User: The most distinctive residue of this site is an aspartate that meets two binder arginines at once. It belongs to an LprI family lysozyme inhibitor from the Rhizobium/Agrobacterium group, possibly one domain of it.

Target: MKRALPAAAGFVLLGFSLPTGAAAQQPVFNCDNPEQQQAMNYCAGVAYGRADRELNRVYRQAMAWAREQDADWQDTDEGKVGAVTALKKAQRGWIDYRDGQCDAYGFQARGGSMEPQLVADCMTDLTKKRTEELHALFEDKGR

Starting minibinder: DVVERLLEAMSRVFGVSVEEVQASLERYVARQRARGFPFTPETAARLLSRFQIQFGRELSRQRLLE

Folding the sequences together gives this model.
Amino acid sequence: MKRALPAAAGFVLLGFSLPTGAAAQQPVFNCDNPEQQQAMNYCAGVAYGRADRELNRVYRQAMAWAREQDADWQDTDEGKVGAVTALKKAQRGWIDYRDGQCDAYGFQARGGSMEPQLVADCMTDLTKKRTEELHALFEDKGR
Amino acid sequence: DVVERLLEAMSRVFGVSVEEVQASLERYVARQRARGFPFTPETAARLLSRFQIQFGRELSRQRLLE
Repeated sequence: MKRALPAAAGFVLLGFSLPTGAAAQQPVFNCDNPEQQQAMNYCAGVAYGRADRELNRVYRQAMAWAREQDADWQDTDEGKVGAVTALKKAQRGWIDYRDGQCDAYGFQARGGSMEPQLVADCMTDLTKKRTEELHALFEDKGR
Repeated sequence: DVVERLLEAMSRVFGVSVEEVQASLERYVARQRARGFPFTPETAARLLSRFQIQFGRELSRQRLLE
């Protein structure tokens, strides 16, 4: 019979799992030169989060551009799919692609401690590329 | 201590409250316990790494699909 532990007890247990305290494992937040797999995984996750934050910012700009397109063409494109709808559809497809591709990429290290790093590195790369694609939608507005 | 620093870093990077990240971690840990995941010092570190990635991925999906 398995005994269920409260989530708070599980959280405290995770906090006590450090091998020798903060200094022995190198600080988890030092990404200048990570030397351990746990630090590499953490730093890859931080890099992904920063790339994702940039993508969100640029996506909001692309959505603003898309709304302007729809306003400019609403009288002449009745019944056609607008720019906002098309951009949302593209982003939904891209998110599913990102997640599937990077899970597959991470399988090269399945069973090992490196898998999260591979997944995060893949997601960072795809996210930076997507951000460039979205910029291209509205950076040439003046042409 | 390390867990607290992780939650604070994720809060800064993703722009969500530390409380929200903590609540998500608690749900994630509960799901892993229900699946019979063994909690040892070694497996706990891997669990935190996986949580960090899964949390960021799910938040990204929510924000980009709004």

How do they fit together?

Advisor: All structures and binding effects here are model predictions, with no experiment behind them. That aspartate, target Asp99, pairs with Arg57 and Arg61 on the binder's third helix, while the first helix lies against target Phe29, Tyr42 and Gly49. Each mutant changes the binder and is compared with the parent, the best design so far.

User: What do Leu64Phe and Leu65Met do?

Advisor: Predicted binding is essentially unchanged, so the parent stays. On the third helix, Phe64 keeps target Leu55, Tyr59 and Ile95 and trades Asn56 for Gln91. Met65 keeps target Arg92 but loses Ile95. These hydrophobic replacements seem tolerated together.

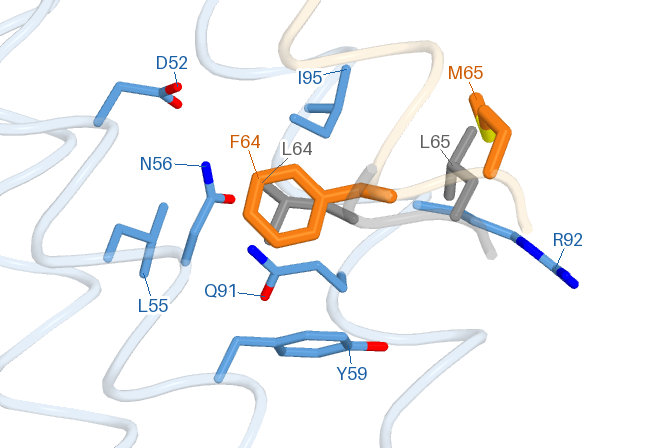
Leu64Phe and Leu65Met near target Tyr59, Arg92 and Ile95, with old side chains gray, new ones orange and target residues blue. These views use one predicted model apiece and draw its polar contacts as dashes; the text goes by what most predictions agree on, which may be fewer bonds.

User: And Val2Trp with Ser60Asn?

Advisor: The calculation disfavors them. The bulky first-helix tryptophan exchanges target Leu18 and Val28 for Pro27 and Phe29, and the binder shifts. Asn60 retains serine's hydrogen bonds to target Asp52 and Arg98, but nearby binder Arg63 and Leu64 lose contacts. Either mutation could be responsible.

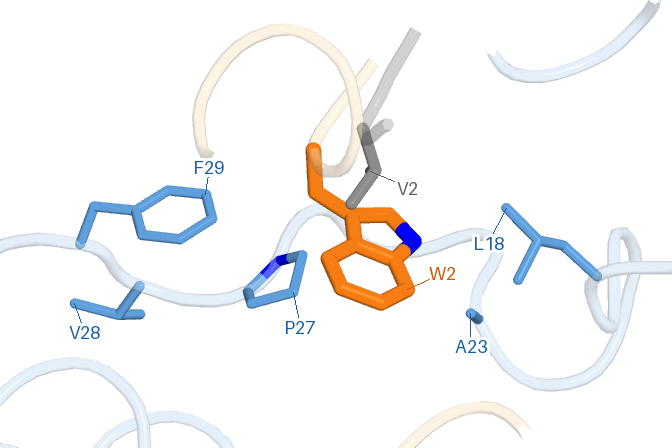
Val2Trp with target Leu18, Pro27, Val28 and Phe29.

User: What about Ser60Gln and Arg63Tyr?

Advisor: They are predicted to impair binding. Gln60 also preserves those hydrogen bonds, but Tyr63 gives up arginine's contact with target Asn56, and binder Leu64 leaves target Leu55 and Asn56. A longer residue at 60 may crowd its neighbors, though the tyrosine could equally be the cause.

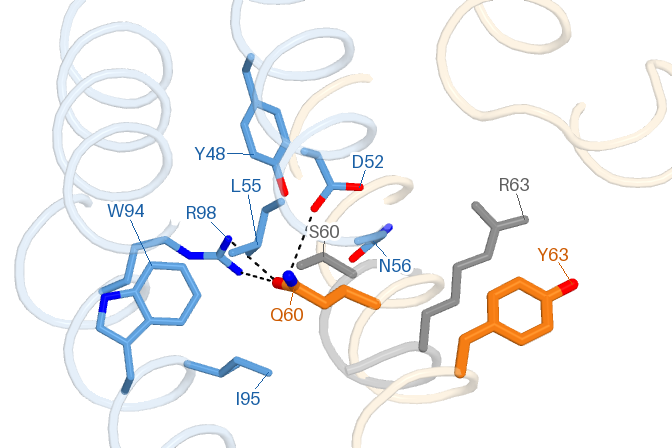
Ser60Gln and Arg63Tyr near target Asp52, Asn56 and Arg98.

User: How do Arg63Gly and Leu65Gly fare?

Advisor: The modelled interface deteriorates sharply. Gly63 loses target Asn56 and only grazes Tyr59, while Gly65 loses Arg92 and Ile95. Besides removing side chains, the flexible glycines probably loosen the end of the helix.

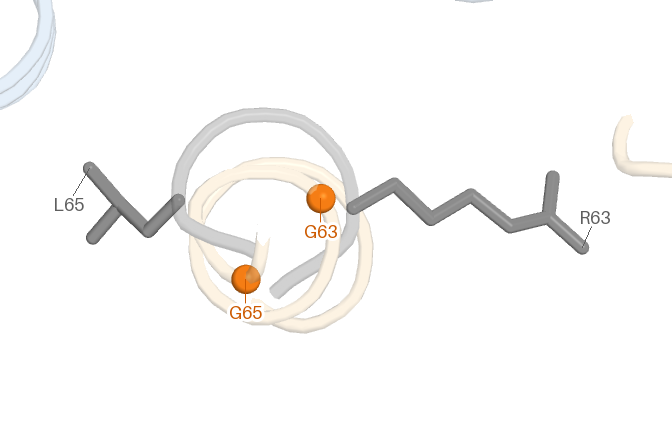
Leu65Gly and Arg63Gly, with the old binder laid onto the new pose and no target residue near enough to draw.

User: Leu25Lys with Leu65Phe?

Advisor: The predicted effect is negative. On the second helix, a charged lysine replaces the leucine that lay against target Phe11 and finds no lasting partner. Phe65 keeps target Arg92 but loses Ile95. Met65 did likewise in a neutral mutant, which casts suspicion on the lysine without proving it.

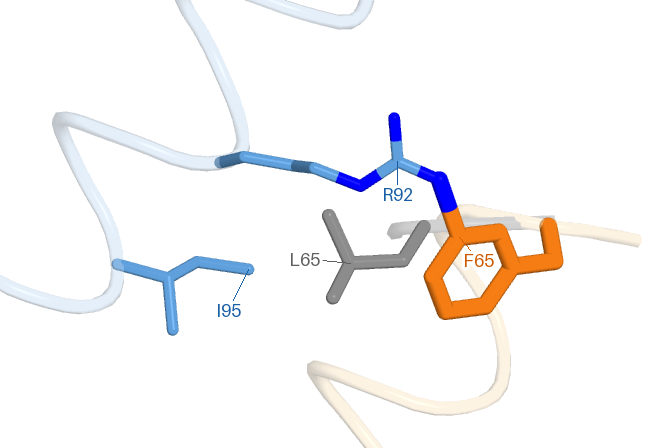
Leu65Phe with target Arg92 and Ile95.

User: What happens with Ser49Met and Ser60Tyr?

Advisor: This mutant is strongly disfavored by the calculation, which cannot place it reliably. In the parent, Ser49 on the third helix sits against target Asn41 and Pro116, and Ser60 bonds to Asp52 and Arg98. One or both spots may lack room for a large side chain.

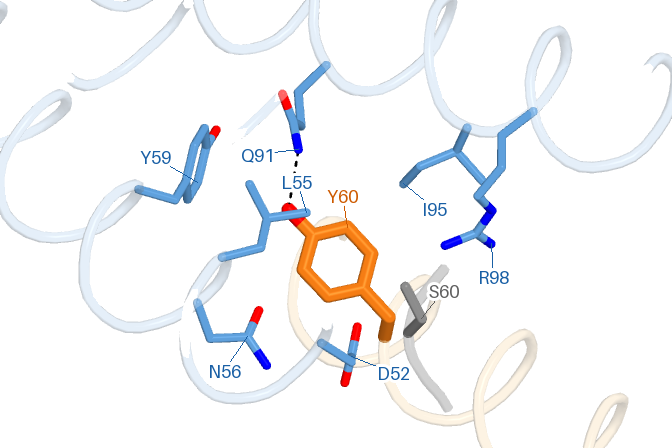
Ser60Tyr with target Asp52, Ile95 and Arg98.

User: And Asp1Leu?

Advisor: The predicted effect is neutral, and it is not kept. Neither residue at the binder's tip holds on to the target, although the pose moves and the first helix sheds contacts with target Leu14 and Phe29.

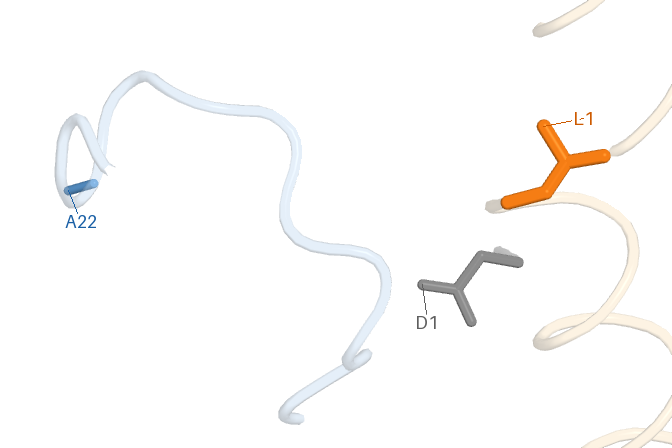
Asp1Leu with target Ala22.

User: Arg33Glu?

Advisor: The modelled interface is about as good as before, so the parent stands. Arg33 on the second helix only brushes target Gly10, and glutamate has no steady partner. Charge seems unimportant here in this parent.

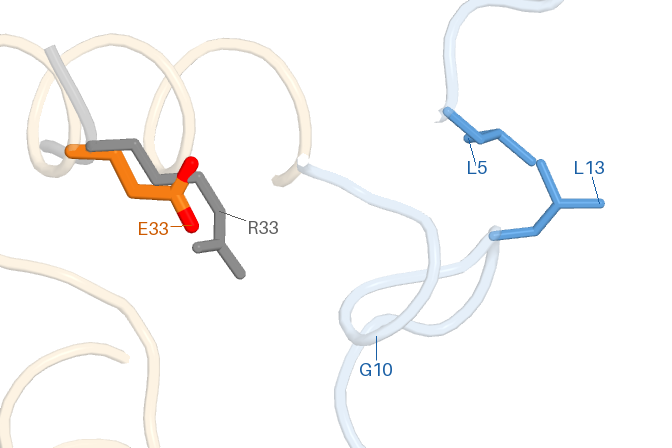
Arg33Glu with target Leu5, Gly10 and Leu13.

User: What about Ala9Trp and Leu64Lys?

Advisor: They are predicted to impair binding severely. Ala9 on the first helix fits against target Phe29 and Tyr42, whereas tryptophan loses both and just skims Val46 as the binder shifts. Lys64 hydrogen-bonds to target Asn56 but leaves Leu55 and Tyr59. Bulk at 9 or charge at 64 could explain the loss.

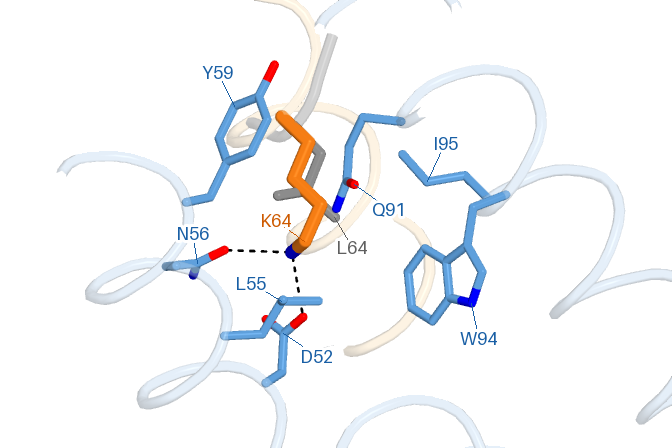
Leu64Lys with target Leu55, Asn56, Tyr59 and Ile95.

User: And Leu64Ala alone?

Advisor: The calculation favors it, and it becomes the parent. Alanine gives up target Leu55, Asn56, Tyr59 and Ile95, instead touching Gln91 and making a backbone hydrogen bond to Arg92. The binder moves, bringing its Leu6 to target Val28 and its Phe14 to target Tyr48 and Asp52, though its Ala9 leaves target Tyr42. The small side chain may permit a better overall seating.

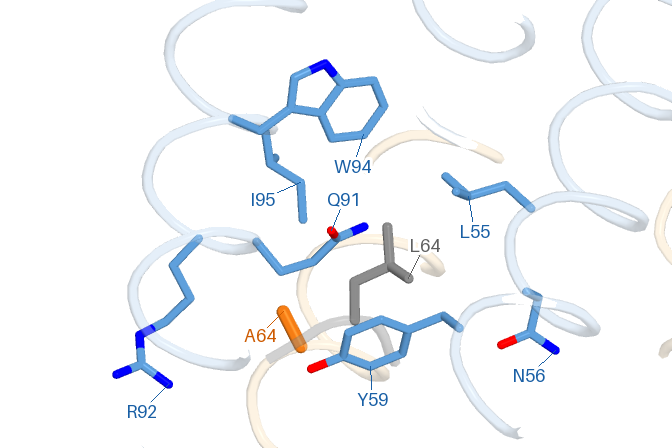
Leu64Ala with target Tyr59, Gln91, Arg92 and Ile95.

User: How about Gly15Leu and Glu26Phe?

Advisor: Their predicted effect is strongly negative. Leu15, in a loop, presses on target Arg53, which glycine hardly reached. Phe26 on the second helix meets target Leu14, as glutamate did. But the pose shifts, separating binder Leu6, Val13 and Gln52 from target Val28, Val46 and Tyr42, respectively. The loop may need glycine's flexibility, though neither mutation is isolated.

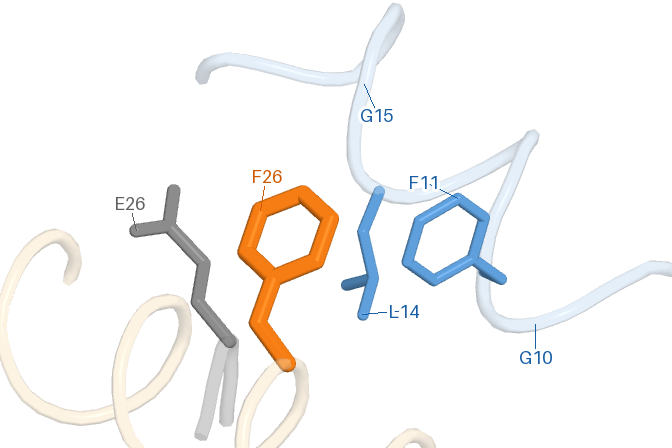
Glu26Phe with target Phe11, Leu14 and Gly15.

User: Arg12Ile and Arg33Ile?

Advisor: The modelled interface deteriorates. Position 12 on the first helix keeps its backbone hydrogen bond to target Arg53. In this parent, however, Arg33 bonds to the backbone of target Leu14 and touches Gly15, and isoleucine does neither. That loss may contribute.

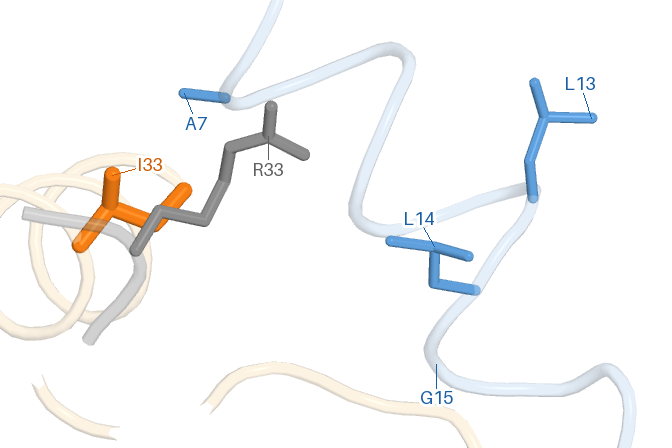
Arg33Ile with target Leu13, Leu14 and Gly15.

User: What do Arg57Asn and Glu66Arg do?

Advisor: Binding is predicted to be greatly impaired, and no dependable pose emerges. Arg57 forms salt bridges with target Asp99 and Asp103 and lies against Met123, a role that short, neutral asparagine is unlikely to fill. At the binder's end, Glu66 makes a backbone bond to target Lys88, so arginine there may also be repelled.

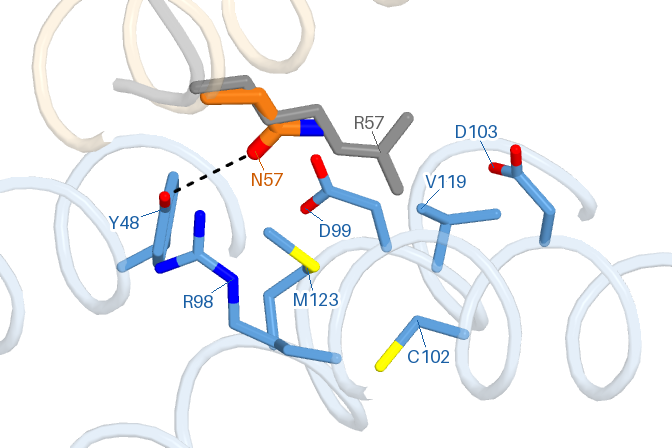
Arg57Asn with target Asp99, Asp103 and Met123.

User: And Val13Leu?

Advisor: It is heavily disfavored by the calculation. Valine on the first helix nestles against target Val46, Gly49 and Arg50. Leucine keeps only Gly49 of these and adds a backbone bond to Arg53, while binder Arg63 and Ala64 lose hydrogen bonds. The longer side chain probably fits poorly over the target's glycine.

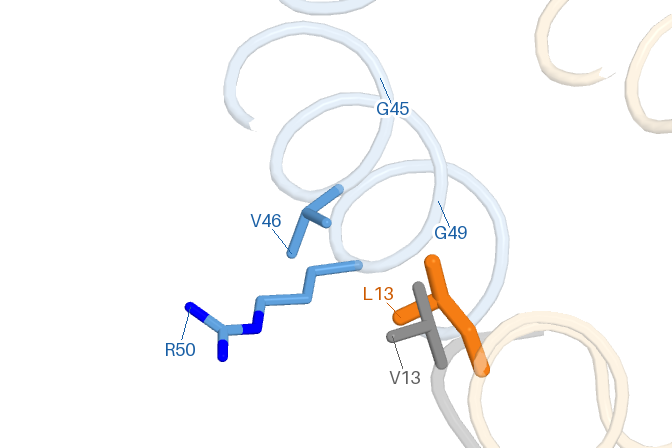
Val13Leu with target Val46, Gly49 and Arg50.

User: What about Glu8Ala with Leu65Asp?

Advisor: The modelled interface improves, making this the new parent. Leu65 now only skirts target Lys88 and Arg92, whereas aspartate forms a salt bridge with Arg92 and a backbone hydrogen bond to Lys88. Binder Ala64 switches its backbone bond to target Tyr59, and binder Arg5 reaches target Gln26. Position 8 has no steady contact before or after, so charge pairing is the likelier cause, though the mutations came together.

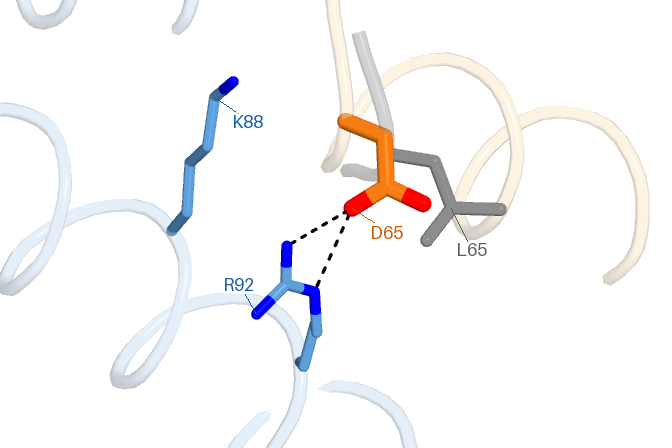
Leu65Asp with target Lys88 and Arg92.

User: And Val13Leu in this parent?

Advisor: The predicted effect is negative, though less so than before. Leucine retains target Val46, Gly49 and Arg50, but the binder shifts, and its Arg5, Phe14 and Ser49 lose target Gln26, Asp52 and Asn41, respectively. Again, the extra length seems to disturb contacts elsewhere.

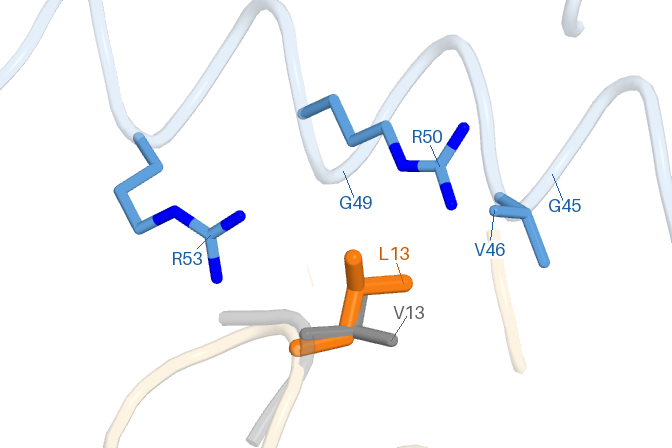
Val13Leu with target Val46, Gly49, Arg50 and Arg53.

User: Which design comes out best?

Advisor: The one carrying Glu8Ala, Leu64Ala and Leu65Asp. It is predicted to bind far better than the start, with a confidently modelled interface.

Final sequence: DVVERLLAAMSRVFGVSVEEVQASLERYVARQRARGFPFTPETAARLLSRFQIQFGRELSRQRADE

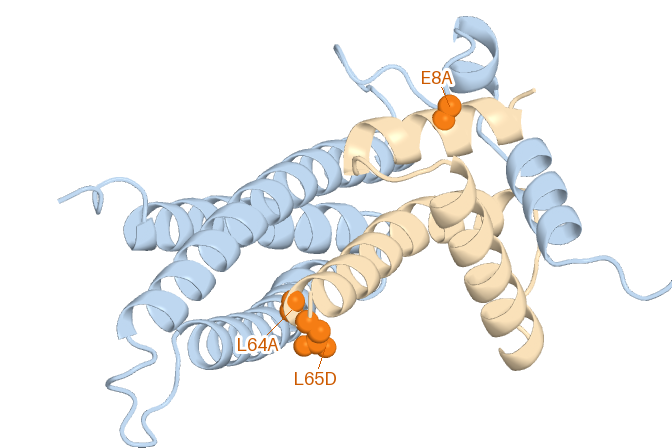
The final complex, with the target pale blue, the binder pale orange and side chains that differ from the start as orange spheres.

User: What does this target want from a binder?

Advisor: The predictions favor matched charges along the third helix: Arg57 and Arg61 facing target Asp96, Asp99 and Asp103, and Asp65 facing target Arg92. Small, polar Ser60 bonds to target Asp52 and Arg98, Gln52 to the backbone of target Tyr42, and nonpolar Ile53 covers target Val119 and Ala120. Alanine is preferred to leucine at 64. On the first helix, compact Val13 and aromatic Phe14 lie over target Gly49.

The clearest thing to avoid is leucine at 13. On weaker evidence, from paired mutations, the predictions also disfavor bulk at 9, 49 or 60, glycines at 63 and 65, and replacing Gly15 or Arg57.